# Designing a nanobody against an Enterovirga acyl-CoA thioesterase

The binder covers a stretch of exposed β-strands, along with neighboring helices and loops, on an acyl-CoA thioesterase from an unclassified Enterovirga. The surface mixes aromatic and aliphatic side chains with charges of both signs. Every structure and binding effect described here is a computer prediction, not a measurement.

Target sequence, possibly one domain of the protein: MNGHVNNAVFAAMAESGRVNLFRTRLGDDERGETFWVIAKLTIEFKSELYYPGRVRTGTWIRHLGRSSLGLAQIIERDDGGVAATAEAVCVQMSRATRRPEPFSDARRRLANELLRSDPST

Starting nanobody (VHH) sequence: EVQLVESGGGLVQAGESLRLSCAASGSTSYIMEMGWYRQPPGKQREGVAAIDNFGGTTYAESVKGRFAISKANAKNTVYLQMNSLRPEDTAVYYCKVIDDLKAYWGQGTQVTVSS

Predicted starting complex, target first:
Amino acid sequence: MNGHVNNAVFAAMAESGRVNLFRTRLGDDERGETFWVIAKLTIEFKSELYYPGRVRTGTWIRHLGRSSLGLAQIIERDDGGVAATAEAVCVQMSRATRRPEPFSDARRRLANELLRSDPST
Amino acid sequence: EVQLVESGGGLVQAGESLRLSCAASGSTSYIMEMGWYRQPPGKQREGVAAIDNFGGTTYAESVKGRFAISKANAKNTVYLQMNSLRPEDTAVYYCKVIDDLKAYWGQGTQVTVSS
Repeated sequence: MNGHVNNAVFAAMAESGRVNLFRTRLGDDERGETFWVIAKLTIEFKSELYYPGRVRTGTWIRHLGRSSLGLAQIIERDDGGVAATAEAVCVQMSRATRRPEPFSDARRRLANELLRSDPST
Repeated sequence: EVQLVESGGGLVQAGESLRLSCAASGSTSYIMEMGWYRQPPGKQREGVAAIDNFGGTTYAESVKGRFAISKANAKNTVYLQMNSLRPEDTAVYYCKVIDDLKAYWGQGTQVTVSS
């Protein structure tokens, strides 16, 4: 079946990649005291995807702020071709105050390690 | 922009090993991932292995346990160690680098495994 994947599905794929990064790499928010909001999202569509093809989403941290992350994402087909790219600014929010919540020292350290994982010398 | 040069391909017997290398040169800015893809005769290109700038590796199921990907950050070079080679590993192997959300591809190096 050669069904075209619509633009909303690309956004969902990008979101899944960001959620996975938050859950697995930035330490869990074990008490539910914070949540993430998207302050900015830009998606560039490079080529169509077709069912039933598989895709892979990569997510990287570009910027680390006091309560925010700049993220870069790529959505790839099985053959390695780029289907879309995304850039996002995500802000950690306090459920109690409903305002931006600075990263804990632990979360900041984890995010900074990911930011510093540059392969160049 | 970024140029990729693969090397290390060739003709080997089943069960032998080869090591591919791929050096990235030119104007690199933020290498996010380096990896290997292959295109077997008459088939579509497929992913083989990738290593990201977080140290994470991924492998195709057909090569797990036999192939190992590694990188030398100071040289912007990625390697693919291919052990216990089989005739079905015969393909043109391509290096791929993602630099600041742009994908770059090498010219390909032929690997042929005879029985």

Numbering runs sequentially along each chain and follows no antibody scheme. All mutations are in the binder.

At the start, binder M32 in CDR1 and N53 and F54 in CDR2 surround target W60. In CDR3, binder I98 and L101 rest on the strands, while K96 and D100 form salt bridges with target E76 and R62. The binder's framework meets the target loop at D79 and G80.

## Round 1: L101I and A103K

The complex with L101I and A103K in CDR3 is likely far looser than the starting one. Binder L101 originally packs against target A72, Q73, T85 and E87, and A103 only grazes target V82. The variant has no reliable pose. A β-branched isoleucine may fit the strands poorly, or lysine may crowd the loop, but the two effects cannot be separated. Both mutations are dropped.

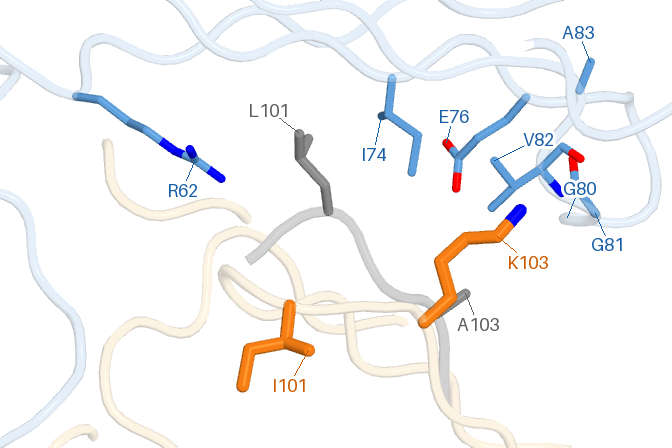
L101I and A103K laid onto the earlier pose near target I74, E76 and V82, with old side chains gray, new ones orange and target residues blue. In every panel, a dashed line is a polar contact in that particular model; the text goes by what most predictions agree on, which may be fewer bonds.

## Round 2: M32L and F54M

In terms of predicted binding, M32L in CDR1 with F54M in CDR2 is neither a gain nor a loss. Binder L32 still packs on target W60 but lacks methionine's backbone hydrogen bond to it. Binder M54 keeps phenylalanine's contacts with target W60 and L114, trading R25 for L21. One hydrophobic covering seems to stand in for another, and the starting design stays.

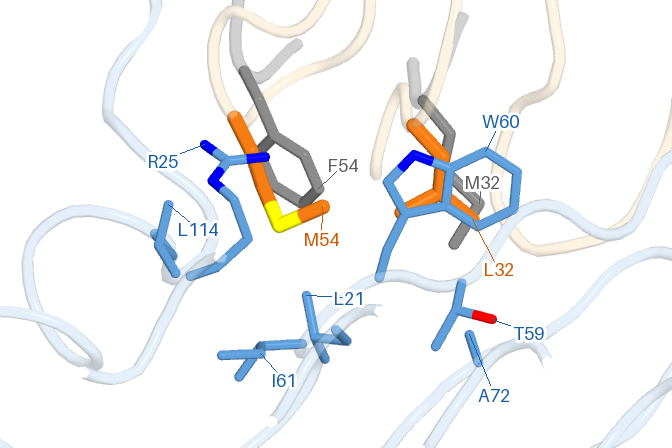
F54M and M32L beside target L21, R25, W60 and L114.

## Round 3: L101G

What is modeled here is L101G, and it appears to impair binding severely. Glycine removes the side chain that lies across target A72, Q73, T85 and E87, and the binder no longer settles into a dependable pose. This lone mutation suggests that the leucine anchors CDR3, although glycine's flexibility may add to the damage. The leucine stays.

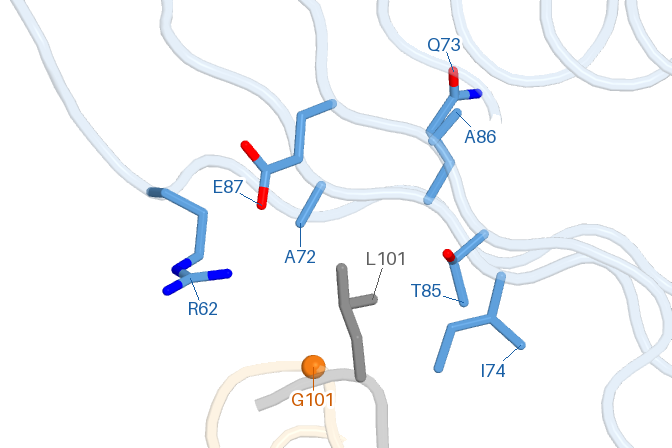
L101G with target A72, Q73, T85 and E87.

## Round 4: N53G and I98A

With N53G in CDR2 and I98A in CDR3, the complex is likely much looser than with the best design so far. Binder N53 had hydrogen-bonded to target W60 and S117 and packed on P119, while binder I98 covered target I74. No trustworthy pose remains. Trimming both side chains plausibly removes support from two loops at once, and the pair is set aside.

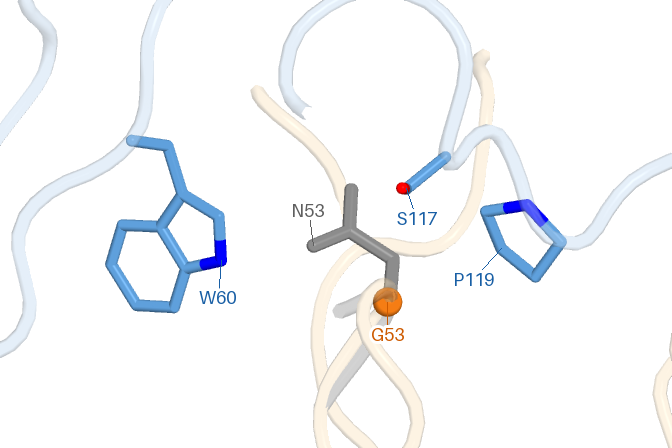
N53G laid onto the earlier pose, near target W60, S117 and P119.

## Round 5: M32F and F54Y

For predicted binding, M32F with F54Y is an improvement over the best design so far. Binder F32 gives up the backbone hydrogen bond to target W60 but packs on both W60 and A72. Binder Y54 keeps its packing on target R25 and L114 and adds a hydrogen bond to R25. It leaves target W60, which binder I98 now touches, and binder N53 loses its hydrogen bond there. Broader hydrophobic cover and tyrosine's polar hydroxyl could each help. Both mutations are carried forward.

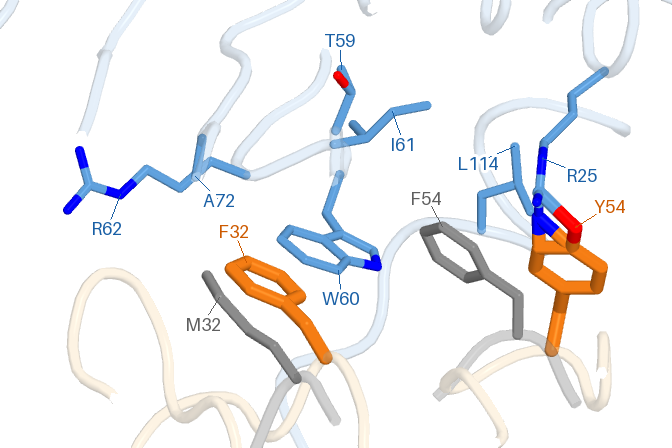
F54Y and M32F with target R25, W60, A72 and L114.

## Round 6: N53R

The mutation modeled in this round is N53R, and it appears to enhance binding. Binder N53 by now only brushes target W60, L114 and R116. Arginine reaches further, to L115, S117 and D118, but just as lightly, so its own contacts hardly explain the gain. The benefit may be indirect: binder Y54 now packs on target W60 and hydrogen-bonds to the I61 backbone, and framework G47 forms a backbone hydrogen bond with target D78. R53 joins the best design so far.

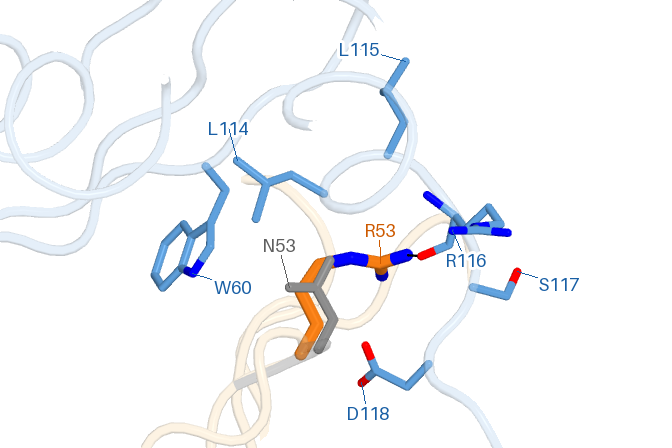
N53R alongside target W60 and the segment from L114 to D118.

## Round 7: F32Y and Y54V

The binder bearing F32Y and Y54V likely forms a looser complex than the best design so far. Binder Y32 packs on target W60 and A72 as phenylalanine does. V54 only skims target R25 and E113, where tyrosine packed on R25, W60 and L114 and bonded to the I61 backbone. Framework hydrogen bonds to target E76 and D78 also disappear. Valine's shape or the added hydroxyl at binder position 32 could be responsible, and neither is kept.

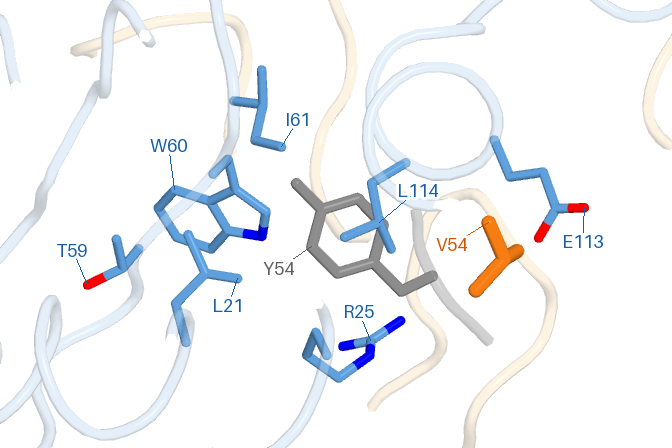
Y54V near target R25, W60, I61, E113 and L114.

## Round 8: F32L and R53G

In terms of predicted binding, F32L with R53G is a step backward. Binder L32 packs on target W60 and makes a backbone hydrogen bond to it, but falls short of A72. G53 replaces arginine's light, scattered contacts with a backbone hydrogen bond to target R116. The new bonds apparently do not make up for the smaller side chains, so F32 and R53 remain.

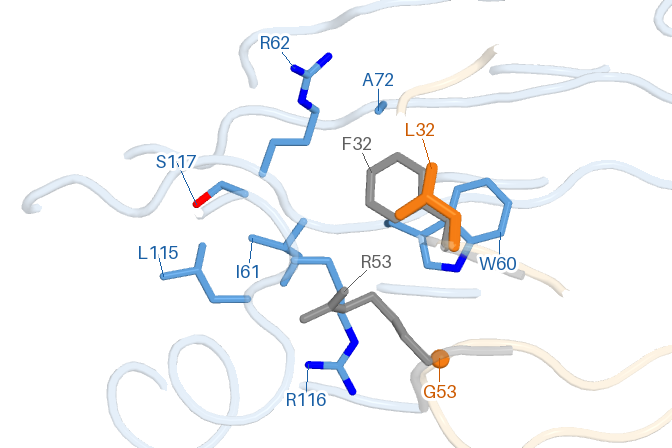
R53G and F32L with target W60, A72, R116 and S117.

## Round 9: Y30R and I98T

Modeled next are Y30R in CDR1 and I98T in CDR3, which appear to impair binding greatly. Binder Y30 barely meets target L115, whereas R30 brings a positive charge close to target R62. Binder T98 still packs on target I74 and adds a hydrogen bond to E76, but binder L101 loses target A72 and T85. Charge repulsion and a disturbed CDR3 anchor are both plausible causes. The pair is discarded.

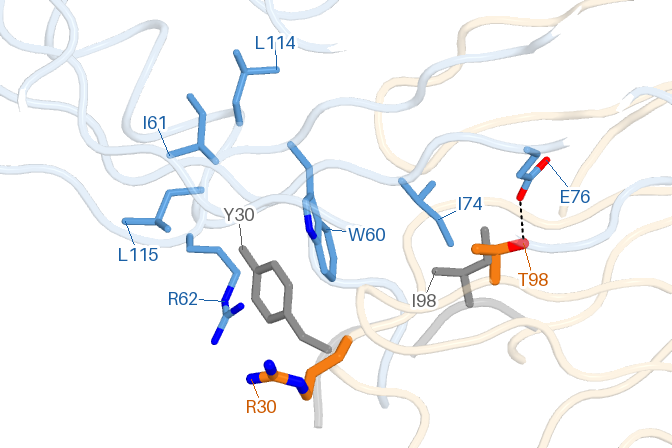
I98T and Y30R with target R62, I74, E76 and L115.

## Round 10: R53Y

With R53Y, the complex is likely looser than with the best design so far. Unlike the lightly touching arginine, tyrosine packs on target W60, L114 and L115 and hydrogen-bonds to I61 and S117. However, binder Y54 loses its own bond to the target I61 backbone, and binder G47 loses its bond to target D78. The new ring seems to compete with its neighbor, gaining contacts at the expense of the wider fit. Arginine is retained.

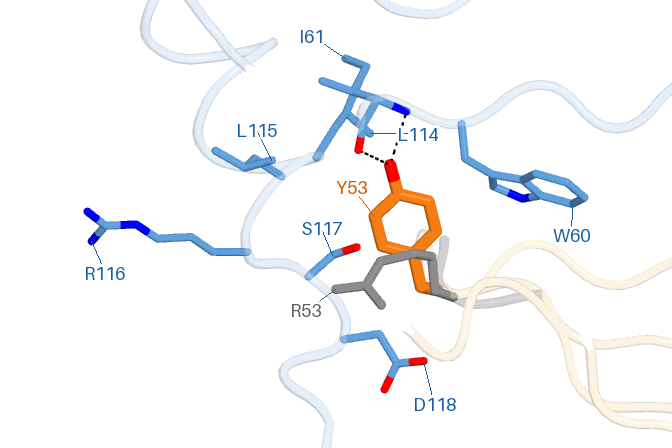
R53Y with target W60, I61, L114, L115 and S117.

## Round 11: D52N and D100L

In predicted binding, D52N in CDR2 with D100L in CDR3 is a large step backward. Binder D52 has only slight contact with target W60, while binder D100 forms a salt bridge with target R62. The variant finds no convincing pose. Leucine cannot pair with the arginine's charge, which makes the lost bridge the likelier cause, though D52N may contribute. Both aspartates stay.

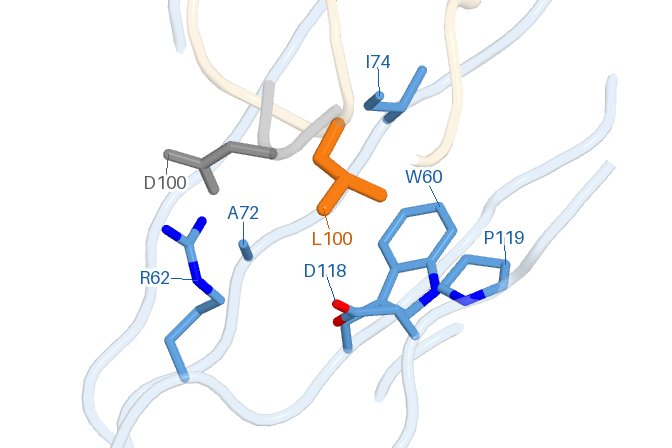
D100L near target W60, R62, A72 and I74.

## Round 12: Y30L and Y54G

This round models Y30L with Y54G, and the pair appears to leave binding about unchanged. Binder L30 packs on target R62, where tyrosine only grazed L115. G54 gives up all of tyrosine's contacts with target R25, W60, I61 and L114. The contacts do not readily explain so neutral a result. Leucine may compensate, but in any case Y54 looks dispensable in this setting. The best design so far is unchanged.

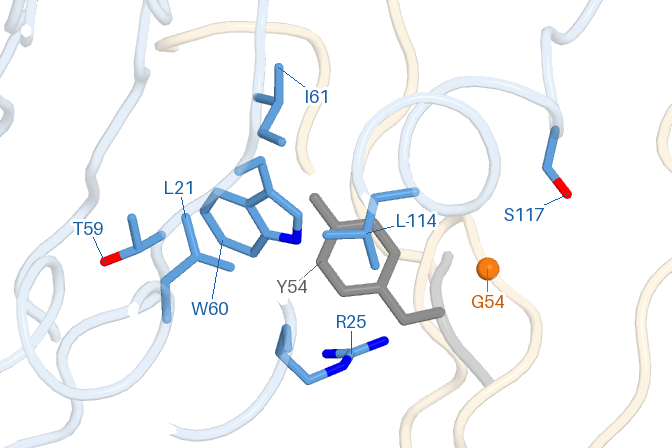
Y54G facing target R25, W60, I61 and L114.

## Round 13: Y30S and G56T

The complex with Y30S in CDR1 and G56T in CDR2 is likely tighter than with the best design so far. Binder S30 makes no lasting contact, giving up only a faint touch on target L115. Binder T56 hydrogen-bonds to target R25, which glycine did not engage, and binder D52 now packs on and hydrogen-bonds to target W60. A better seated CDR2 may explain the gain, though removing the bulky tyrosine could also help. Both mutations are carried forward.

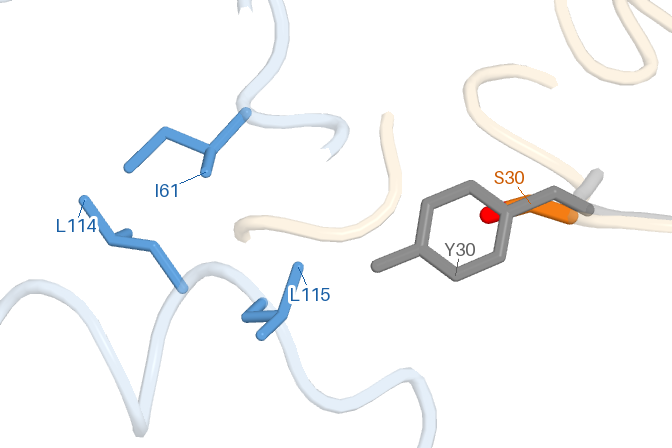
Y30S near target I61, L114 and L115.

## Round 14: A50K and R53Y

As far as predicted binding goes, A50K with R53Y, both in CDR2, is a step backward. Binder A50 scarcely touches target R56, while lysine packs against it and brings like charges together. Binder R53, now resting on target S117, gives way to a tyrosine that packs on W60, L114 and P119 and bonds to the I61 and L114 backbones. Binder D52 loses its hold on target W60. This echoes round 10, with repulsion a possible extra cost, and neither mutation is kept.

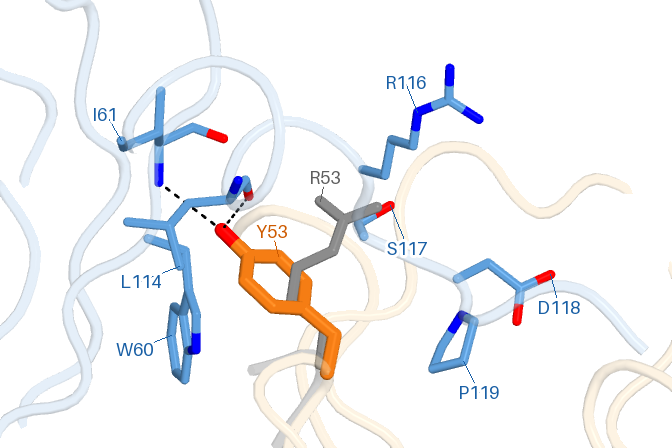
R53Y with target W60, I61, L114, S117 and P119.

## Round 15: D52L

Here the model carries D52L, which appears to impair binding. Aspartate packs on and hydrogen-bonds to target W60, whereas leucine merely brushes target R56. Binder F32 also loses target A72, and binder E33 loses target W60. Although tryptophan is largely hydrophobic, its ring NH can donate a hydrogen bond, which may be why aspartate suits this spot better. D52 stays.

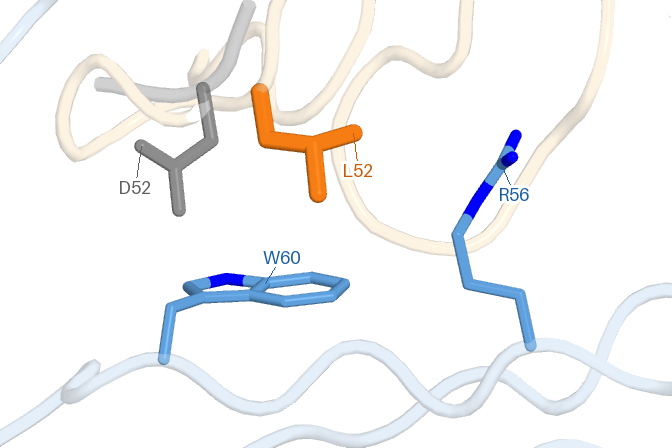
D52L with target R56 and W60.

## Round 16: F32L and D52F

The binder bearing F32L and D52F likely forms a far looser complex than the best design so far. Binder L32 again makes a backbone hydrogen bond to target W60 and misses A72. F52 packs on target R56, abandoning aspartate's contacts with W60, and binder E33 also leaves that tryptophan. Thinner cover around target W60 probably accounts for much of the loss. Both mutations are dropped.

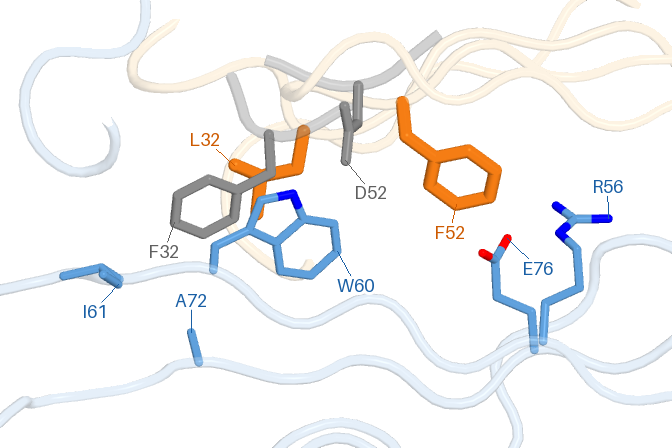
F32L and D52F with target R56, W60 and A72.

## Round 17: T58L and D99V

In terms of predicted binding, T58L in CDR2 with D99V in CDR3 is a major setback. The pose shifts, and binder L58 lands on target E87, whereas threonine lay lightly against target R56. Binder position 99 has no steady contact before or after. These contacts do not explain the loss, though the polar originals may help shape their loops. The pair is not adopted.

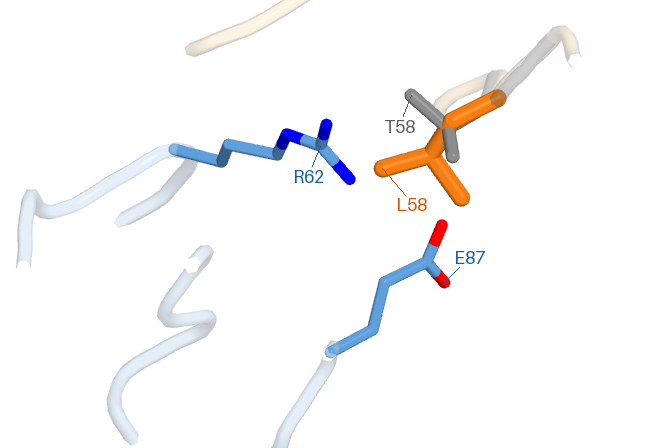
T58L with target R62 and E87, the old binder laid onto the new pose.

## Round 18: S30D and T56G

What is modeled in this case is S30D with T56G, and it appears to weaken binding. Neither serine nor aspartate at binder position 30 holds a steady contact. Binder G56 loses threonine's hydrogen bond to target R25, and binder D52 and E33 lose their contacts with target W60. This mirrors round 13 and suggests that T56 supports CDR2, though it is never changed alone. S30 and T56 stay.

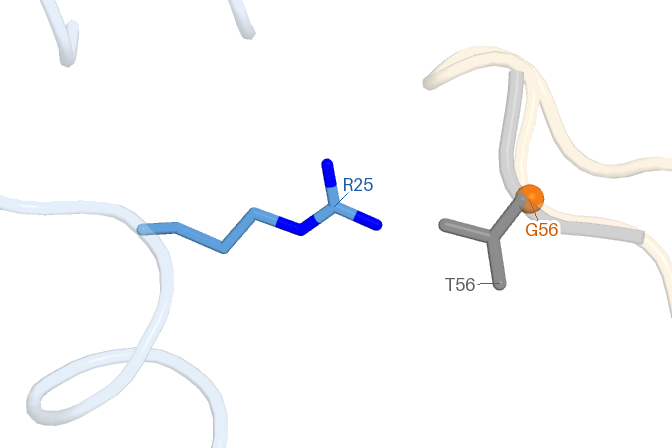
T56G beside target R25.

## The final design

The best design overall comes from round 13 and carries Y30S, M32F, N53R, F54Y and G56T. It is predicted to bind far better than the starting nanobody, and its interface is modeled with confidence.

Final sequence: EVQLVESGGGLVQAGESLRLSCAASGSTSSIFEMGWYRQPPGKQREGVAAIDRYGTTTYAESVKGRFAISKANAKNTVYLQMNSLRPEDTAVYYCKVIDDLKAYWGQGTQVTVSS

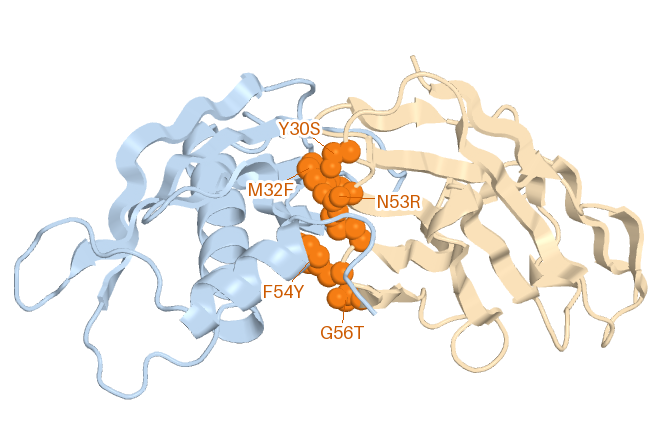
The final complex, with the target pale blue, the binder pale orange and side chains that differ from the start as orange spheres.

## What this target wants

The predictions favor a binder that surrounds target W60 with both hydrophobic and polar partners: phenylalanine at binder position 32, reaching target A72, and a hydrogen-bonding aspartate at 52. Threonine at binder position 56 offers a hydroxyl to target R25. Tyrosine at binder position 54 fits between target R25, W60 and L114, though it seems replaceable. At binder position 53, flexible arginine does better than asparagine or tyrosine, and a small serine serves at 30.

On the strands, the models favor keeping binder L101 over target A72, T85 and E87, and binder I98 on target I74. Salt bridges persist from binder E33, K96 and D100 to target R56, E76 and R62, respectively, while framework Y37, R45, G47 and W105 hold the target loop from D78 to G80.

The predictions argue against stripping the side chain from binder L101, placing hydrophobic residues at 52, or putting a competing tyrosine at 53. Less certainly, since these mutations come in pairs, they discourage shrinking binder I98, removing the charge of binder D100, and bringing positive charges near target R56 or R62. Extra contacts at one position are a poor guide when they displace those of the neighbors.